Student: Which surface of the target does this nanobody cover?

Tutor: Mostly beta strands, plus some adjoining loops, on the PH domain of human Rho guanine nucleotide exchange factor 2. The structures and the effects on binding are all computational predictions, not measurements.

Student: Here is the target: KLIHDGCLLWKTATGRFKDVLVLLMTDVLVFLQEKDQKYIFPTLDKPSVVSLQNLIVRDIANQEKGMFLISAAPPEMYEVHTASRDDRSTWIRVIQQSVR

And the starting nanobody: QVQLVESGGGLVQAGGSLRLSCAASGIVYSIKDYGWYRQAPGKERELVAGINIRRNFPYYADSVKGRFTISRDNAKNTVYLQMNSLKPEDTAVYYCAADTSGGTKFDYWGQGTQVTVSS

Backbone model:
Amino acid sequence: KLIHDGCLLWKTATGRFKDVLVLLMTDVLVFLQEKDQKYIFPTLDKPSVVSLQNLIVRDIANQEKGMFLISAAPPEMYEVHTASRDDRSTWIRVIQQSVR
Amino acid sequence: QVQLVESGGGLVQAGGSLRLSCAASGIVYSIKDYGWYRQAPGKERELVAGINIRRNFPYYADSVKGRFTISRDNAKNTVYLQMNSLKPEDTAVYYCAADTSGGTKFDYWGQGTQVTVSS
């Protein structure tokens, strides 16, 4: 069941920012990329499906559009940036509500 | 296919400024992001600045934040790197790169332009 979705910027390990579509589902976050007018699982530097179980979301100090997703499954930390401060606040709220 | 041609490099004194240009031609609408890289003698090529086209989102290496600005002129298919407060450590060959795939690596590169900063 889809709870929320939107486009975010995924910061890669090499410091580049890639445009991704993020789907918040009942039990997972799913990252997708648009290719040829279709959505595919990205071939980026981290897995594209993240369990909400024990997921922690935190804002990034001094970056009003940035947030960290600290995942237990997979054990990764994702840095993503939203379009605005309000958008970030919305994402943090809906993720935290869905984790609980 | 995409071709990238850099220009604007040269010799400049420390504290000075230069503006690099990267003119893109070919199938430019397929470009998803641009990057500026530099390589000093004996060192690995490093990312200096990039810009995500769809989100119009520039980003920078820590070593150049506050001094360099990436921008683009959509009508001319040209990306710029304004380099201010230049230091001898900025001396390098600067390369423009473009990604059309959406992956983690750039698939098109320019020939490079030399920037030399004297003390």

Numbering is sequential along each chain, with no antibody scheme. Each mutant is built on the best design so far, the reference. If we introduce D33E and F57L, should we expect an improvement?

Tutor: No, expect a decline. In the starting binder, Asp33 of CDR1 forms salt bridges with target Arg16 and Lys18, while Phe57 of CDR2 rests against target Leu9 and Phe17. The mutant cannot be placed reliably, and neither substitution can be singled out.

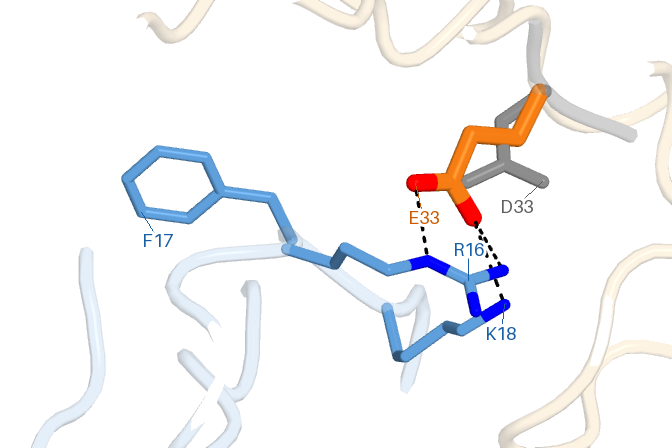
D33E near target Arg16, Phe17 and Lys18, with the old side chain gray, the new one orange and the target's residues blue. Dashes in these pictures mark polar contacts in a single prediction; the text follows the consensus of the predictions, so the two can differ.

Student: Is the interaction likely to be reinforced by R55K?

Tutor: Yes, likely reinforced. Arg55 in CDR2 touches target Leu9, hydrogen-bonds to the Cys7 backbone and pairs with Asp19. Lysine gives up those polar bonds and lies against Cys7 and Leu9, while binder Asn52 gains a hydrogen bond to Asp19. The slimmer side chain may let its neighbours settle closer. This becomes the reference.

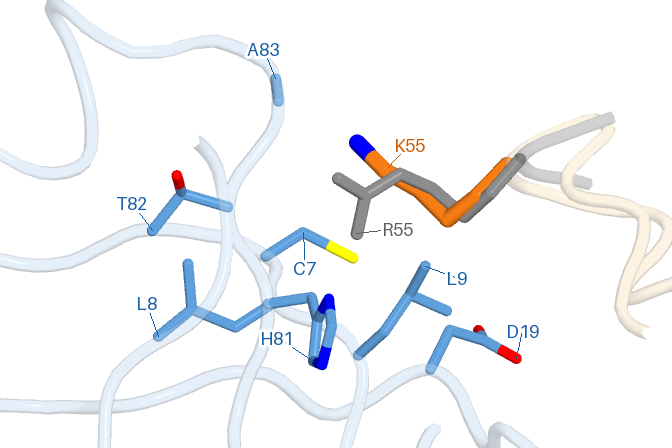
R55K among target Cys7, Leu9 and Asp19.

Student: How would you categorise D33E alone?

Tutor: Strongly affinity-reducing, by prediction. Aspartate pairs with target Arg16 and Lys18, but glutamate yields no dependable binding pose. The charge is unchanged, so the extra length may fit poorly in this background.

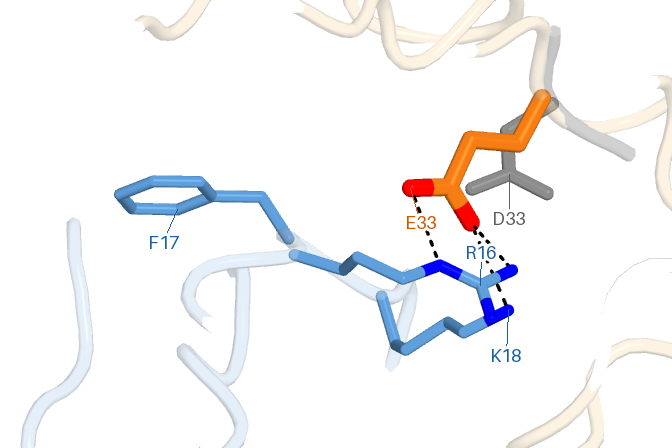
D33E beside target Arg16, Phe17 and Lys18.

Student: Would a mutant with D33E and T104I bind better or worse than the reference?

Tutor: Worse; predicted binding drops. Glu33 does keep the salt bridges to target Arg16 and Lys18 here. In CDR3, Ile104 retains threonine's backbone hydrogen bond to target Arg16 and its contact with Leu44, but loses touch with Asp45. A purely nonpolar group may suit that loop less, though either substitution could be responsible.

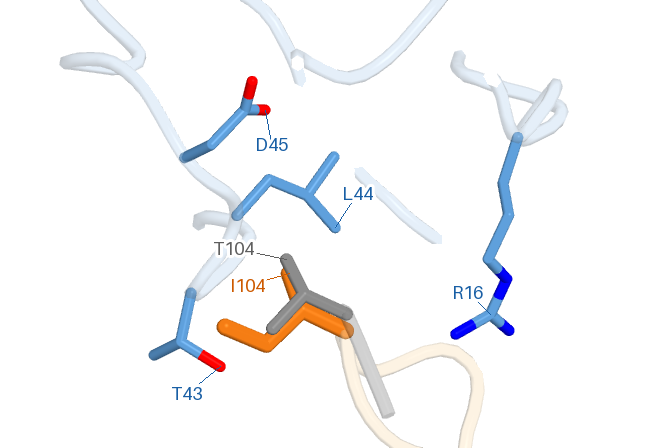
T104I near target Arg16, Leu44 and Asp45.

Student: What's the binding outcome of F106W?

Tutor: A predicted improvement. Both phenylalanine and tryptophan at this CDR3 position lie against target Arg16. No new partner appears, but the broader, electron-rich ring plausibly makes a better surface for arginine's flat, positive end. Trp106 joins Lys55 in the reference.

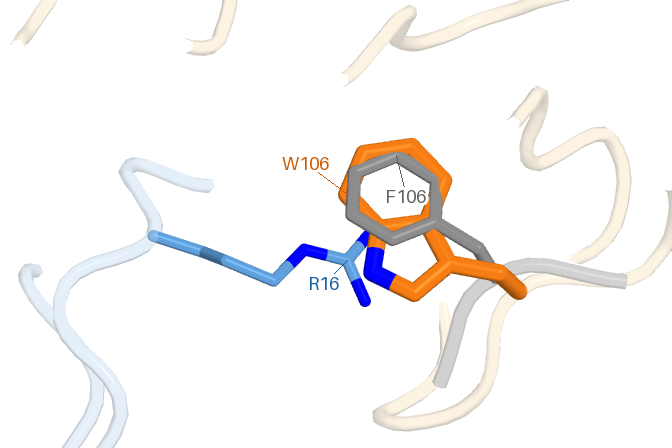
F106W against target Arg16.

Student: If we introduce Y59D and G103A, should the binder improve?

Tutor: No, expect a steep decline. Binder Tyr59, in CDR2, sits against target Arg16 and Phe17, and the backbone of Gly103, in CDR3, hydrogen-bonds to target Lys18. With both replaced, no trustworthy complex emerges, so their effects cannot be separated.

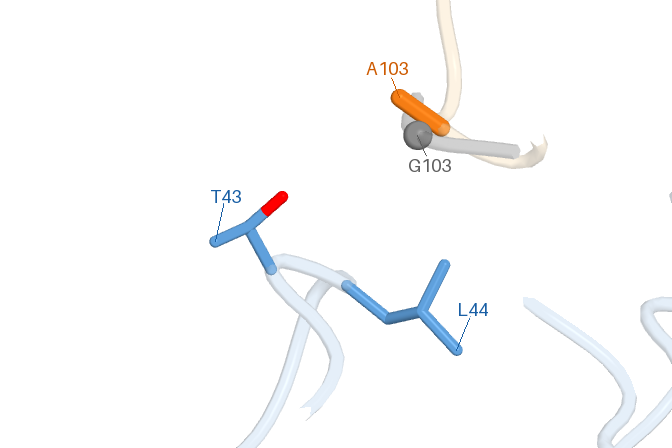
G103A near target Thr43 and Leu44.

Student: Is Y59D by itself likely to strengthen the interaction?

Tutor: No, it is likely to undermine it badly, even with Gly103 intact. Again the binder's placement is uncertain. An acid near target Arg16 sounds attractive, but aspartate probably cannot replace the ring's broad contact with Arg16 and Phe17.

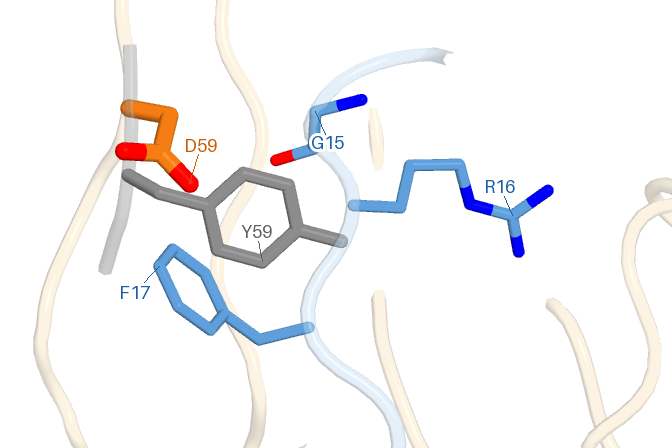
Y59D beside target Gly15, Arg16 and Phe17.

Student: Which category fits D33E together with T104Q?

Tutor: Affinity-enhancing, as modelled. Glu33 keeps the salt bridges to target Arg16 and Lys18, without Asp33's unfavourable closeness to target Asp19. Gln104 preserves the backbone bond to Arg16 and the Leu44 contact, adds a hydrogen bond to the target's Leu44 backbone and touches Asp45.

Its long, polar side chain seems well suited to that loop. However, T104Q never appears alone, and Trp106 has arrived since the earlier D33E mutants, so credit belongs to the pair in this setting. Both enter the reference.

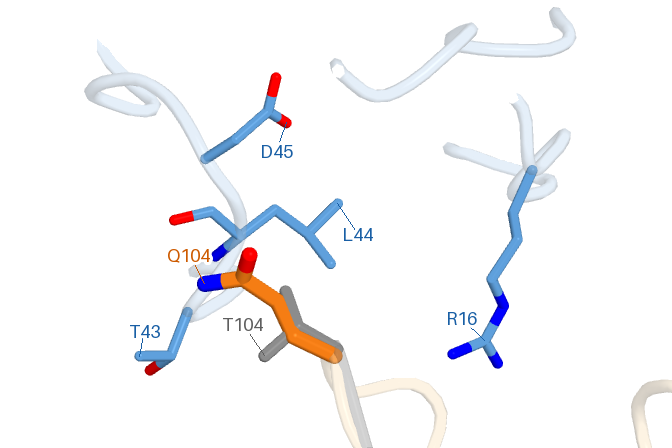
T104Q near target Arg16, Leu44 and Asp45.

Student: Suppose I'm considering ordering F57L alone. Better or worse?

Tutor: Much worse; computed binding falls sharply. Binder Phe57 covers target Leu9 and Phe17, whereas the leucine mutant has no convincing pose. Leucine is hydrophobic too, so this patch probably calls for a larger, flat ring.

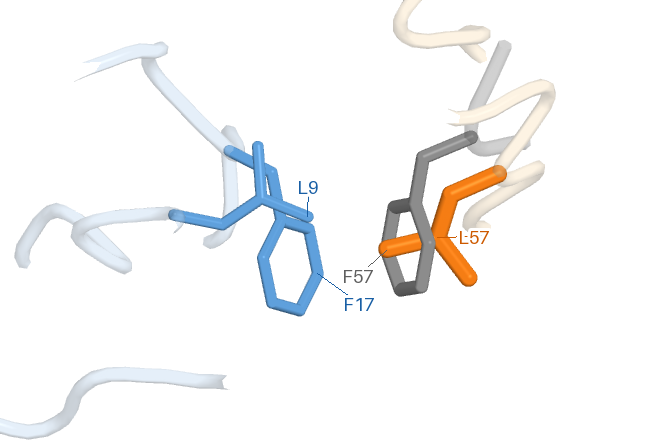
F57L beside target Leu9 and Phe17.

Student: What does N52Q do to binding?

Tutor: A large reduction is predicted. Asn52 in CDR2 touches target Leu9 and Asp19, and hydrogen-bonds to both Asp19 and the Phe17 backbone. Glutamine keeps all this except the bond to Asp19. The added carbon probably pushes the amide out of position for serving both partners.

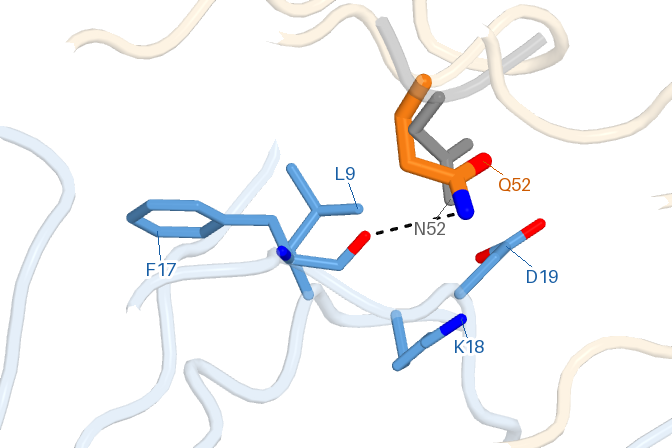
N52Q among target Leu9, Phe17 and Asp19.

Student: Should we expect a gain from Y59V?

Tutor: No, expect a large loss. In this reference, Tyr59 spans target Gly15, Arg16 and Phe17; with valine, the binder cannot be positioned with confidence. Since a small acid and a small hydrophobe both fare poorly, the ring's size and reach seem to matter.

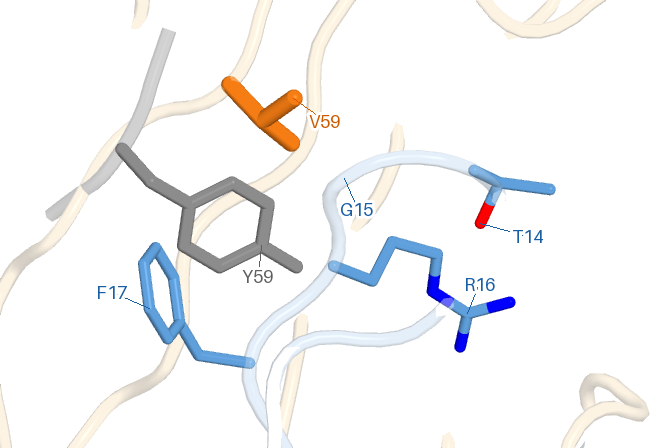
Y59V near target Gly15, Arg16 and Phe17.

Student: Is K55M likely to reinforce the interaction?

Tutor: Yes, it likely does. Lys55 touches target Cys7 and Leu9, and methionine extends that contact to Leu8 and Ala83. A flexible, uncharged side chain plausibly suits this largely nonpolar patch. The gain comes despite some losses elsewhere, including binder Arg54's salt bridge to target Asp19. Met55 is carried forward.

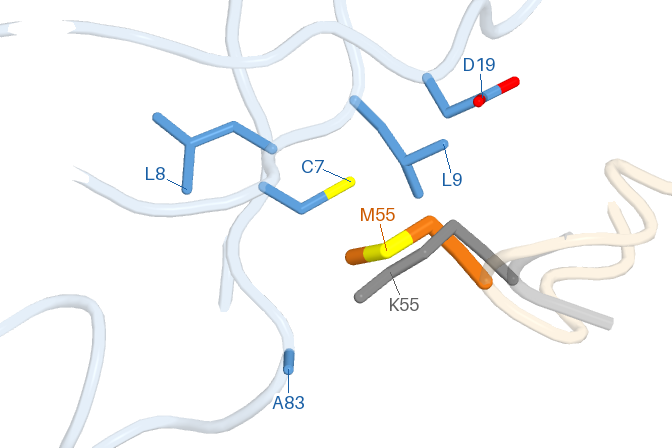
K55M among target Cys7, Leu8, Leu9 and Ala83.

Student: How would you classify N52T with G103N?

Tutor: Predicted to be strongly affinity-reducing. The reference uses Asn52 to bond with target Phe17 and Asp19, and Gly103's backbone to bond with Lys18. The mutant lacks a credible pose. Threonine may fall short, or asparagine may disturb a loop shape that needs glycine, but the pairing leaves this open.

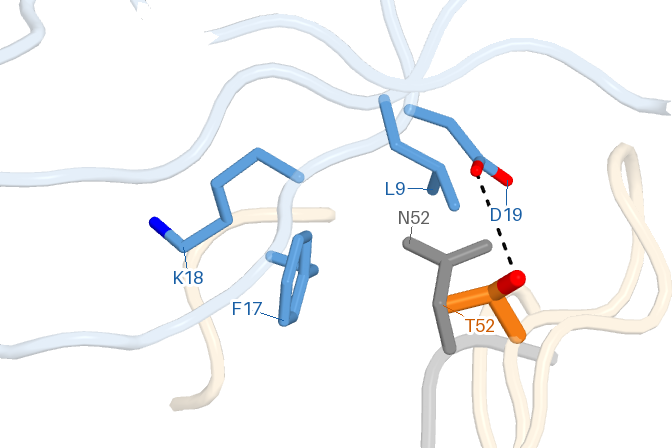
N52T near target Leu9, Phe17 and Asp19.

Student: Would R54I with F57L bind better or worse?

Tutor: Far worse, according to the prediction. Arg54 in CDR2 touches target Cys7 and Asp19 and forms a salt bridge with Glu34; isoleucine keeps only the Asp19 contact. Leu57 still meets target Leu9 and Phe17. Losing the charge pair may hurt, but F57L was already damaging alone, so the share due to R54I is unknown.

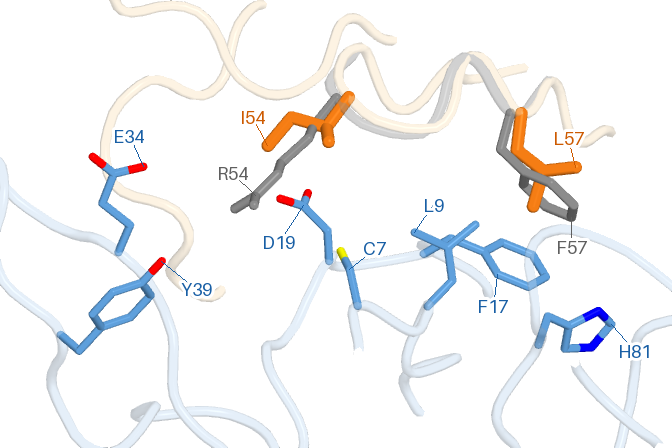
R54I and F57L near target Cys7, Leu9, Phe17, Asp19 and Glu34.

Student: What outcome does G102K give?

Tutor: A reduction in modelled binding. Gly102 in CDR3 hydrogen-bonds through its backbone to target Gln33. Lysine trades that for a salt bridge with target Asp19, which binder Arg54 also regains, while binder Lys32 loses its bond to the target's Glu34 backbone. The new charge pairs apparently do not repay the disturbed fit.

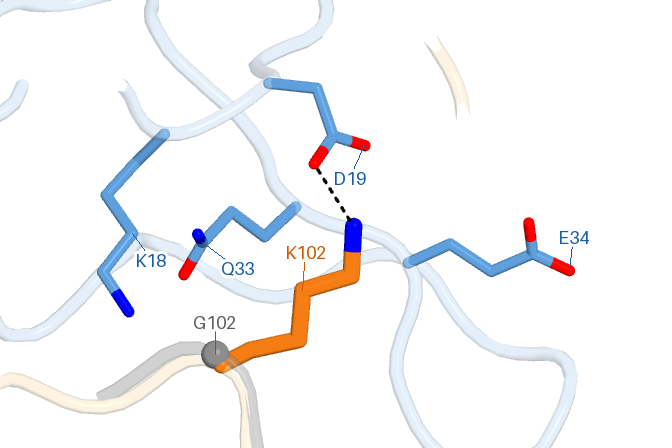
G102K near target Asp19, Gln33 and Glu34.

Student: If we introduce K105R, should we expect an improvement?

Tutor: No, expect no meaningful change. Either side chain at this CDR3 position only grazes target Arg16, probably too lightly to matter. Binder Arg54 swaps its contact with target Cys7 for a salt bridge to Asp19, with no clear net effect. The reference keeps Lys105.

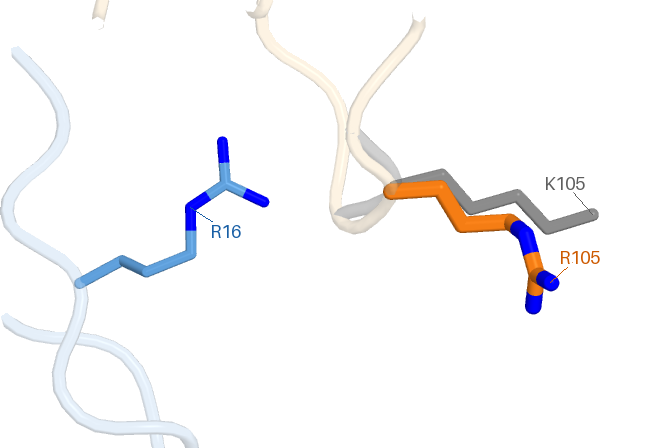
K105R near target Arg16.

Student: Which design comes out best overall?

Tutor: The one carrying D33E, R55M, T104Q and F106W relative to the start. It is predicted to bind far better, with a confidently modelled interface: QVQLVESGGGLVQAGGSLRLSCAASGIVYSIKEYGWYRQAPGKERELVAGINIRMNFPYYADSVKGRFTISRDNAKNTVYLQMNSLKPEDTAVYYCAADTSGGQKWDYWGQGTQVTVSS

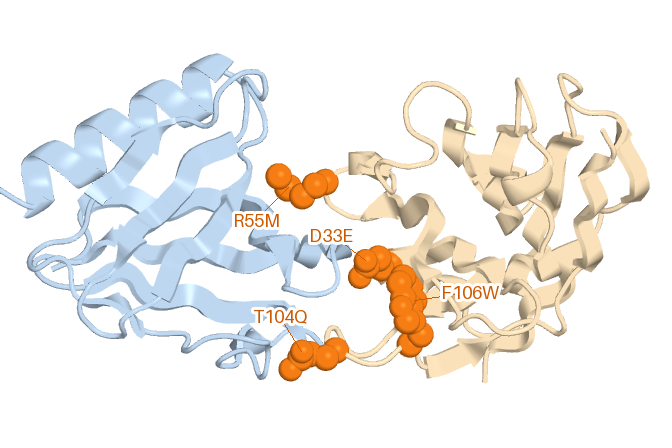
The final complex, target pale blue and binder pale orange, with side chains that differ from the start as orange spheres.

Student: So what does this target want from a binder?

Tutor: The predictions favor acids at binder positions 33 and 99 facing target Arg16 and Lys18, though glutamate at 33 wins only alongside Gln104 and Trp106. They favor aromatic rings around target Leu9, Arg16 and Phe17, supplied by Phe57, Tyr59 and Trp106.

Binder position 55 does best with methionine on the nonpolar patch from target Cys7 to Leu9 and Ala83. Position 52 suits asparagine's short amide, linking target Phe17 and Asp19. The best design also keeps Arg54 opposite target Glu34, and glycines at 102 and 103 for backbone hydrogen bonds, although Arg54 and Gly103 are never changed in isolation.

The predictions argue against shrinking the rings at 57 or 59, lengthening Asn52, or giving up Gly102's backbone bond for an extra salt bridge.